# Editing a minibinder against a putative ATPase from Glycomyces

The target is a putative ATPase from Glycomyces, possibly a single domain of it.

Target sequence: MRRYILTGAPGAGKTTTARRLAAAGHTVITEAATDLITASQAAGVDAPWDDPALTDQIAALQRERQHRADALPGPVQFFDRSPVCTLAMARFTGHEPGPVLLAELDRITTERIYQTTVLLFDLLDAITPTNVRRVTLDEARAFEHVHLDAYAEYGFRIERLPPLPVAARAALAERLAS

Starting minibinder: MTAEDRANLAKGMEVVKRVVAKAPKDKAGYEKIAQDIVHMDLFFDNITFEIYEELMAYLDEAFS

All structures and binding effects described here are computer predictions, not measurements.

## 1. R18K + E53G

The starting design serves as the parent sequence, against which mutants are compared until one surpasses it. In the binder's first helix, R18 lies against target D46, forms a salt bridge with it and hydrogen-bonds to the backbone of target Q41. Binder E53, in the third helix, only grazes target T130.

Predicted binding after R18K + E53G is reduced, so the parent sequence stays. K18 still touches D46 but loses the salt bridge and hydrogen bond, G53 makes no lasting contact, and the binder settles differently. Lysine keeps the charge but may lack the reach and branched hydrogen-bonding group of arginine. Glycine could also weaken its helix.

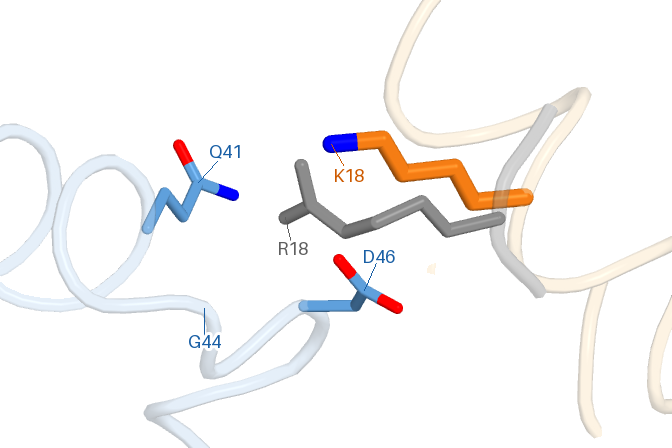
R18K beside target Q41, G44 and D46, with the old side chain in gray, the new one in orange and target residues in blue. These views use one predicted model apiece and draw its polar contacts as dashes; only those that persist from model to model count as bonds in the text.

## 2. R18F + L42M

This mutant replaces R18, the partner of target Q41 and D46, along with L42 in the second helix, which rests against target F92, E139 and A140.

The calculation suggests far poorer binding, and neither edit is kept. The model cannot place the mutant reliably, so its contacts are unknown. Phenylalanine cannot form arginine's salt bridge, and methionine is more flexible than leucine; either could contribute.

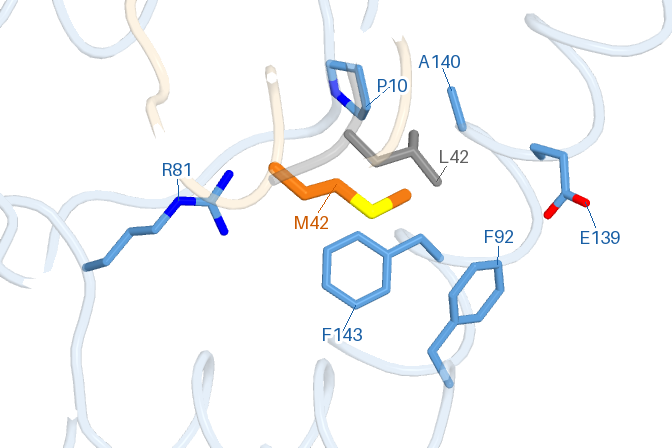
L42M near target P10, R81, F92, E139, A140 and F143.

## 3. R18S + K22Y

Binder R18 and K22 sit one helical turn apart, and both form salt bridges with target D46.

The bottom line is much poorer predicted binding, leaving the parent sequence in place. No trustworthy bound arrangement emerges. The edits remove both positive charges that meet D46, a plausible cause, though their separate effects are unknown.

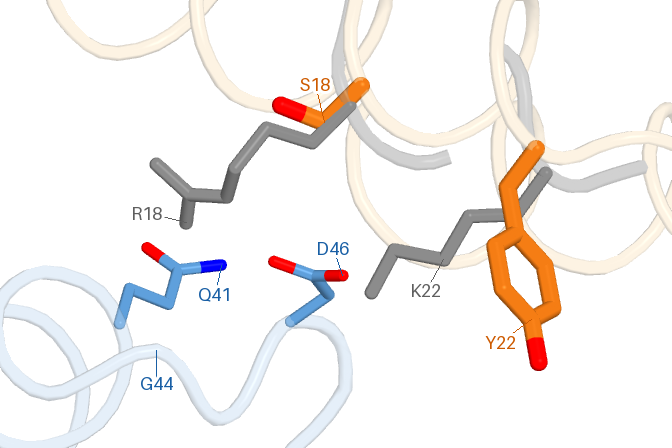
R18S and K22Y near target Q41, G44 and D46, with the mutant superimposed on the parent sequence's pose.

## 4. D36G + H39F

In the binder's second helix, D36 and H39 each touch and hydrogen-bond to target W49. D36 also sits near a like charge, target D50.

This mutant is expected to stick less well than the parent sequence and is dropped. The binder repositions: G36 only brushes W49, F39 meets target E139, and binder K32 loses its salt bridge to D50. Glycine removes a side chain that held W49 and may loosen the helix, which could explain the movement.

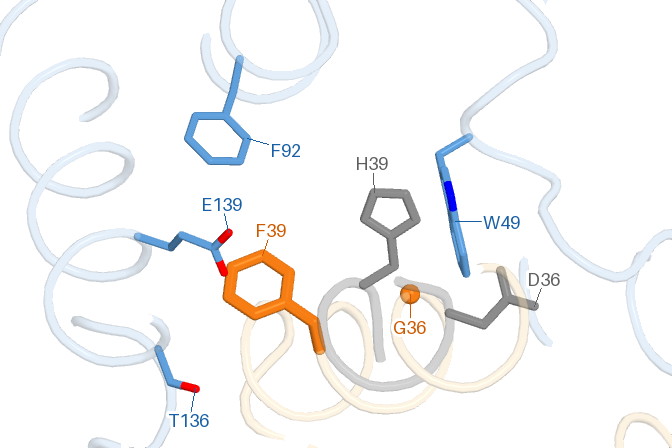
H39F and D36G near target W49, F92, T136 and E139, with the old binder superimposed on the new pose.

## 5. H39F + F49D

H39F returns, again replacing a histidine that hydrogen-bonds to target W49. This time it accompanies an edit to the binder's own F49, in the third helix, which leans on target R133.

The prediction is favorable, and this mutant becomes the parent sequence. F39 nestles against target W49, F92 and T93. Binder D49 forms a salt bridge with R133, as does the unedited binder D41. An aromatic ring on a largely nonpolar patch and an acid beside an arginine are both plausible gains. The contrast with mutant 4 shows why an edit cannot be judged from a single pairing.

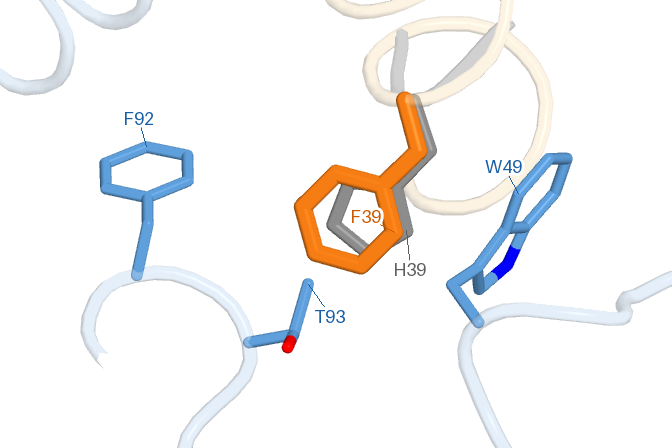
H39F beside target W49, F92 and T93.

## 6. E4K + R18Y

In the first helix, binder E4 forms a salt bridge with target R19, while binder R18 holds target Q41 and D46.

Modelled binding after these edits is sharply reduced, and both are discarded. The complex is too uncertain to read contacts from. K4 would put a positive charge near an arginine, and Y18 cannot form a salt bridge. Every mutant that replaces R18 fares worse, which suggests it matters, although each also carries another edit.

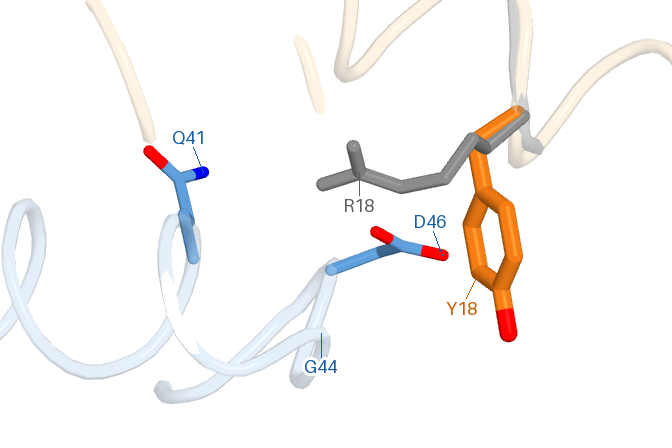
R18Y near target Q41, G44 and D46, with the mutant superimposed on the parent sequence's pose.

## 7. V38L + F44E

Binder V38, in the second helix, touches target E139. F44, in the following loop, lies across target T34, I37 and Q41.

The model suggests better binding, and both edits join the parent sequence. L38 still meets E139, while E44 keeps the I37 contact and hydrogen-bonds to Q41. Binder F43 gains contact with target F92 but gives up contacts with T34 and I37. A long polar side chain may suit the partly polar surface facing position 44, and leucine generally favors a helix more than valine does. Neither edit can claim the gain alone.

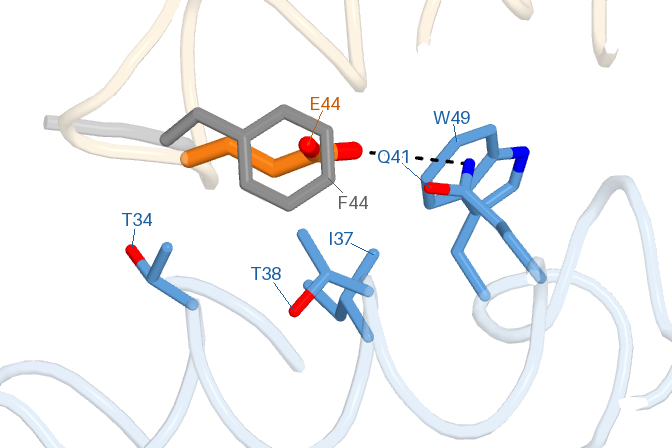
F44E near target T34, I37, T38, Q41 and W49.

## 8. V15I + D41E

Binder V15, in the first helix, touches target Q41 and D46. Binder D41, in the second, forms a salt bridge with target R133.

On balance, predicted binding is about the same, so the parent sequence stands. I15 keeps valine's partners. E41 loses the salt bridge and only skims target P10, and binder R18 loses its hydrogen bond to Q41. These bonds may be individually modest, or the larger isoleucine may compensate.

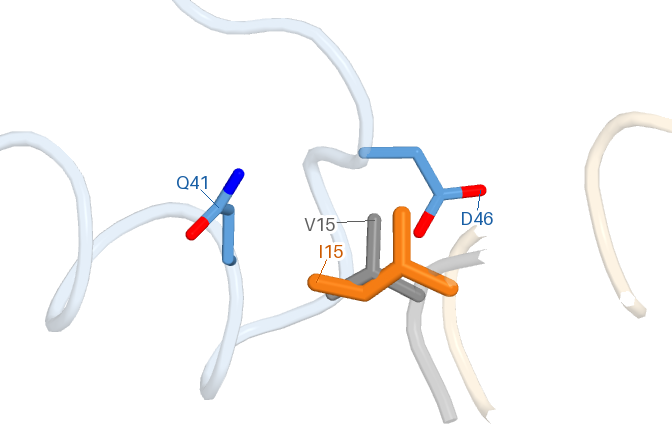
V15I beside target Q41 and D46.

## 9. L42S + F43A

These neighbors end the binder's second helix. L42 now contacts target P10, F92, A140 and F143. F43 sits among target W49, M89, F92, T93 and F143, and its backbone hydrogen-bonds to target R81.

The mutant is predicted to hold the target far less well than the parent sequence and is set aside. S42 and A43 make only glancing contacts. Shrinking both side chains probably leaves the target's hydrophobic patch unfilled.

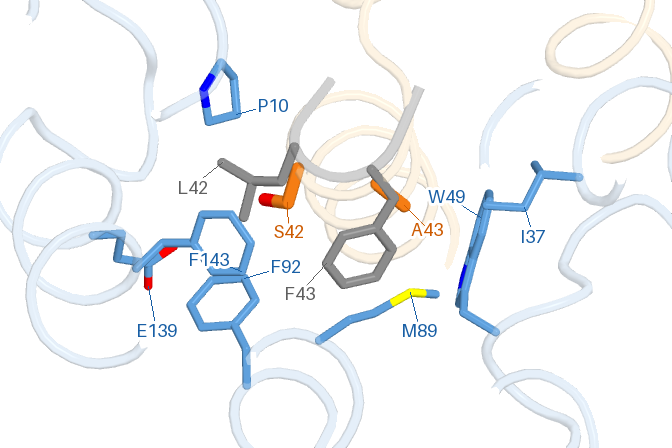
F43A and L42S near target P10, I37, W49, M89, F92, E139 and F143.

## 10. K32S + L42M

In the second helix, binder K32 forms a salt bridge with target D50, and L42 fits against target P10, F92, A140 and F143.

The computed effect is strongly unfavorable, and the parent sequence remains. S32 has no lasting partner, and M42 retains only F92 and F143. Binder D36 also loses its hydrogen bond to target W49. Losing the salt bridge may loosen this side of the interface. Both mutants carrying L42M fare much worse, so leucine's branched shape may matter too, but that edit is never tested alone.

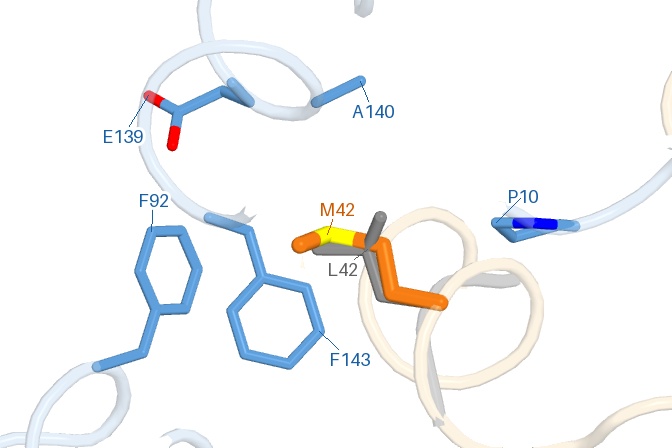
L42M near target P10, F92, E139, A140 and F143.

## 11. F39Y + E44R

Binder F39 rests against target W49, F92 and T93. In the loop, E44 touches target I37 and hydrogen-bonds to target Q41.

Predicted binding is essentially unchanged, and the edits are not carried forward. Both new residues keep the same partners, though binder F43 loses its backbone bond to target R81. Position 39 seems to accommodate a hydroxyl on its ring. The tolerated charge reversal at 44 suggests that length and hydrogen bonding count for more than charge there.

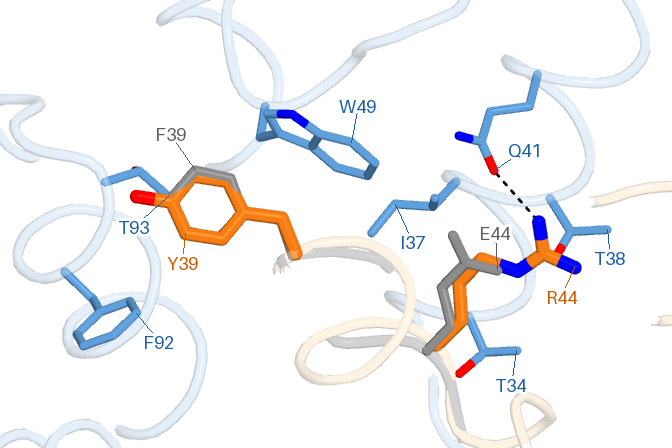
E44R and F39Y near target T34, I37, T38, Q41, W49, F92 and T93.

## 12. D45N + Y52L

Binder D45, in the loop, now forms salt bridges with target K14 and R81 but also lies near the acidic target residues E31 and D80. Binder Y52, in the third helix, contacts target V132 and T136.

The calculation suggests much the same binding, so the parent sequence is retained. N45 hydrogen-bonds to K14 and D80, touches E31 and keeps a backbone bond to target T34. L52 barely reaches the target. In this site of mixed charge, a neutral amide may shed about as much repulsion as attraction.

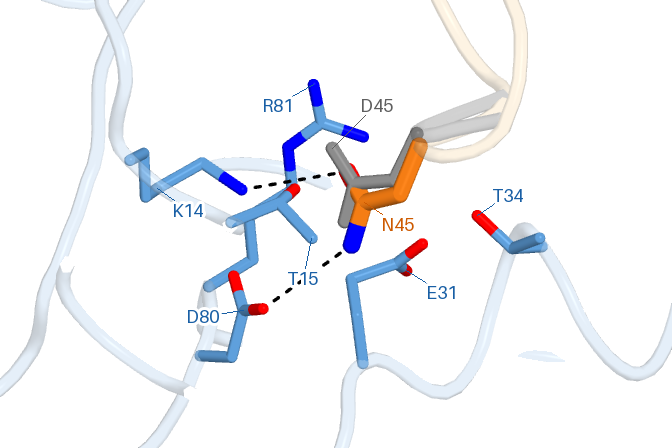
D45N among target K14, T15, E31, T34, D80 and R81.

## 13. F43Q + E44M

Binder F43 fills the patch formed by target W49, M89, F92, T93 and F143. Next to it, E44 meets target I37 and hydrogen-bonds to Q41.

The upshot is far poorer predicted binding, and the mutant is dropped. The model finds no dependable placement for it. Position 44 has accepted quite different side chains, so suspicion falls mainly on putting polar glutamine into the hydrophobic site at 43, though methionine may contribute.

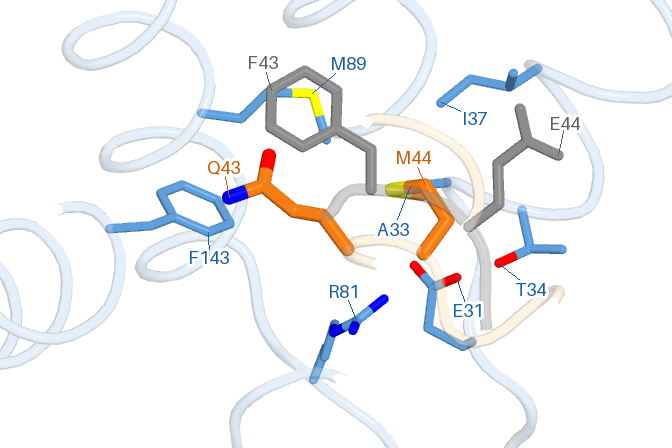
F43Q and E44M near target E31, A33, T34, I37, R81, M89 and F143, with the mutant superimposed on the parent sequence's pose.

## 14. A28P + D41Y

Both edits fall in the second helix. Binder A28 has no lasting target contact, while D41 pairs with target R133.

This mutant is expected to stick much less well than the parent sequence, which stays. P28 remains off the interface, Y41 meets target I127, and the binder moves, losing the contacts of its V15 and R18 with target Q41. Mutant 8 lost the R133 salt bridge with little net effect, so tyrosine's bulk or proline's constraint on the backbone is a likelier cause.

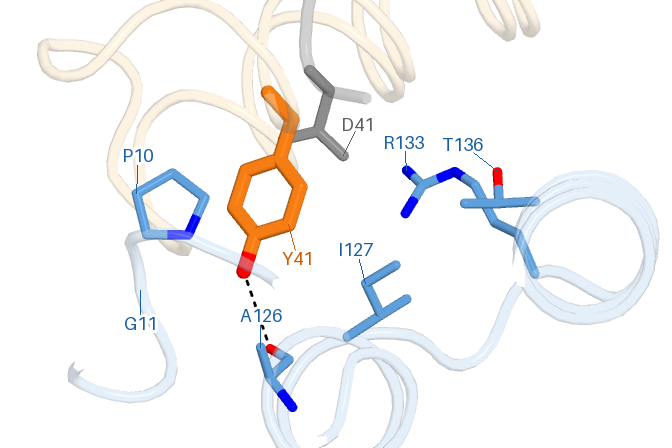
D41Y near target P10, G11, A126, I127, R133 and T136.

## 15. V19M + Y52E

Binder V19, in the first helix, touches target D46. Y52, in the third, lies against target V132 and T136.

The predicted effect is favorable, and this mutant becomes the parent sequence. M19 still touches D46, and E52 makes no lasting contact. Binder L42 loses target P10, and F43 loses target F92 and its backbone bond to R81. These contacts do not explain the gain.

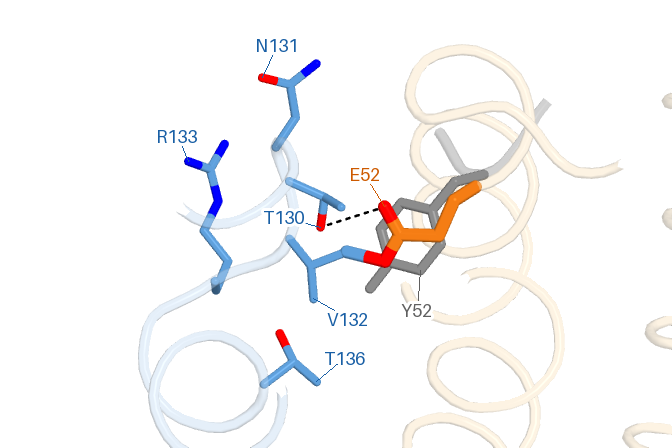
Y52E near target T130, N131, V132, R133 and T136.

## What this target wants from a binder

The best design overall is mutant 15, which carries V19M + V38L + H39F + F44E + F49D + Y52E. It is predicted to bind far better than the starting design, with a confidently modelled interface.

Final sequence: MTAEDRANLAKGMEVVKRMVAKAPKDKAGYEKIAQDILFMDLFEDNITDEIEEELMAYLDEAFS

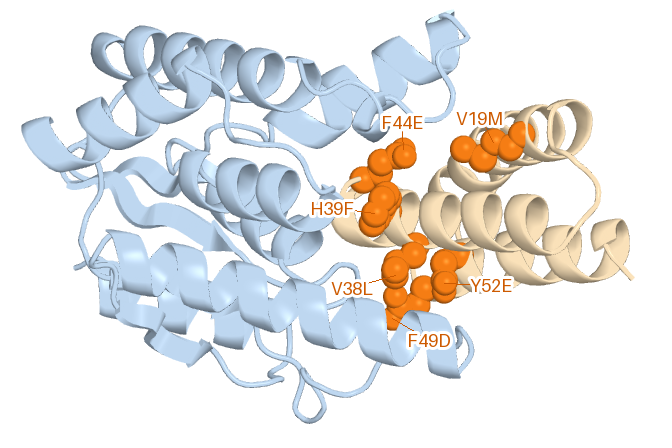
The whole final complex, with the target in pale blue, the binder in pale orange and side chains that differ from the start as orange spheres.

The predictions favor a hydrophobic center on the binder's second helix: an aromatic ring at 39, leucine at 42 and phenylalanine at 43, together covering target W49, M89, F92, T93 and F143. Binder D36 and M40 add contact with W49, and L38 meets target E139.

Around this center, they favor complementary charges: binder R18 and K22 facing target D46, K32 facing target D50, and E4 facing target R19. In the loop, position 44 suits a long polar side chain of either charge that reaches target Q41, and position 45 accepts aspartate or asparagine near target K14. The third helix appears less important: position 52 needs no aromatic ring, and the pairing of binder D49 with target R133 is not among the final model's main contacts.

Since the edits come in pairs, individual blame remains an inference. Still, the predictions argue against replacing R18, removing the lysines that face target acids, putting small or polar residues at 42 and 43, or using methionine at 42. They also counsel caution with a bulky ring at 41 and with glycine or proline in the helices.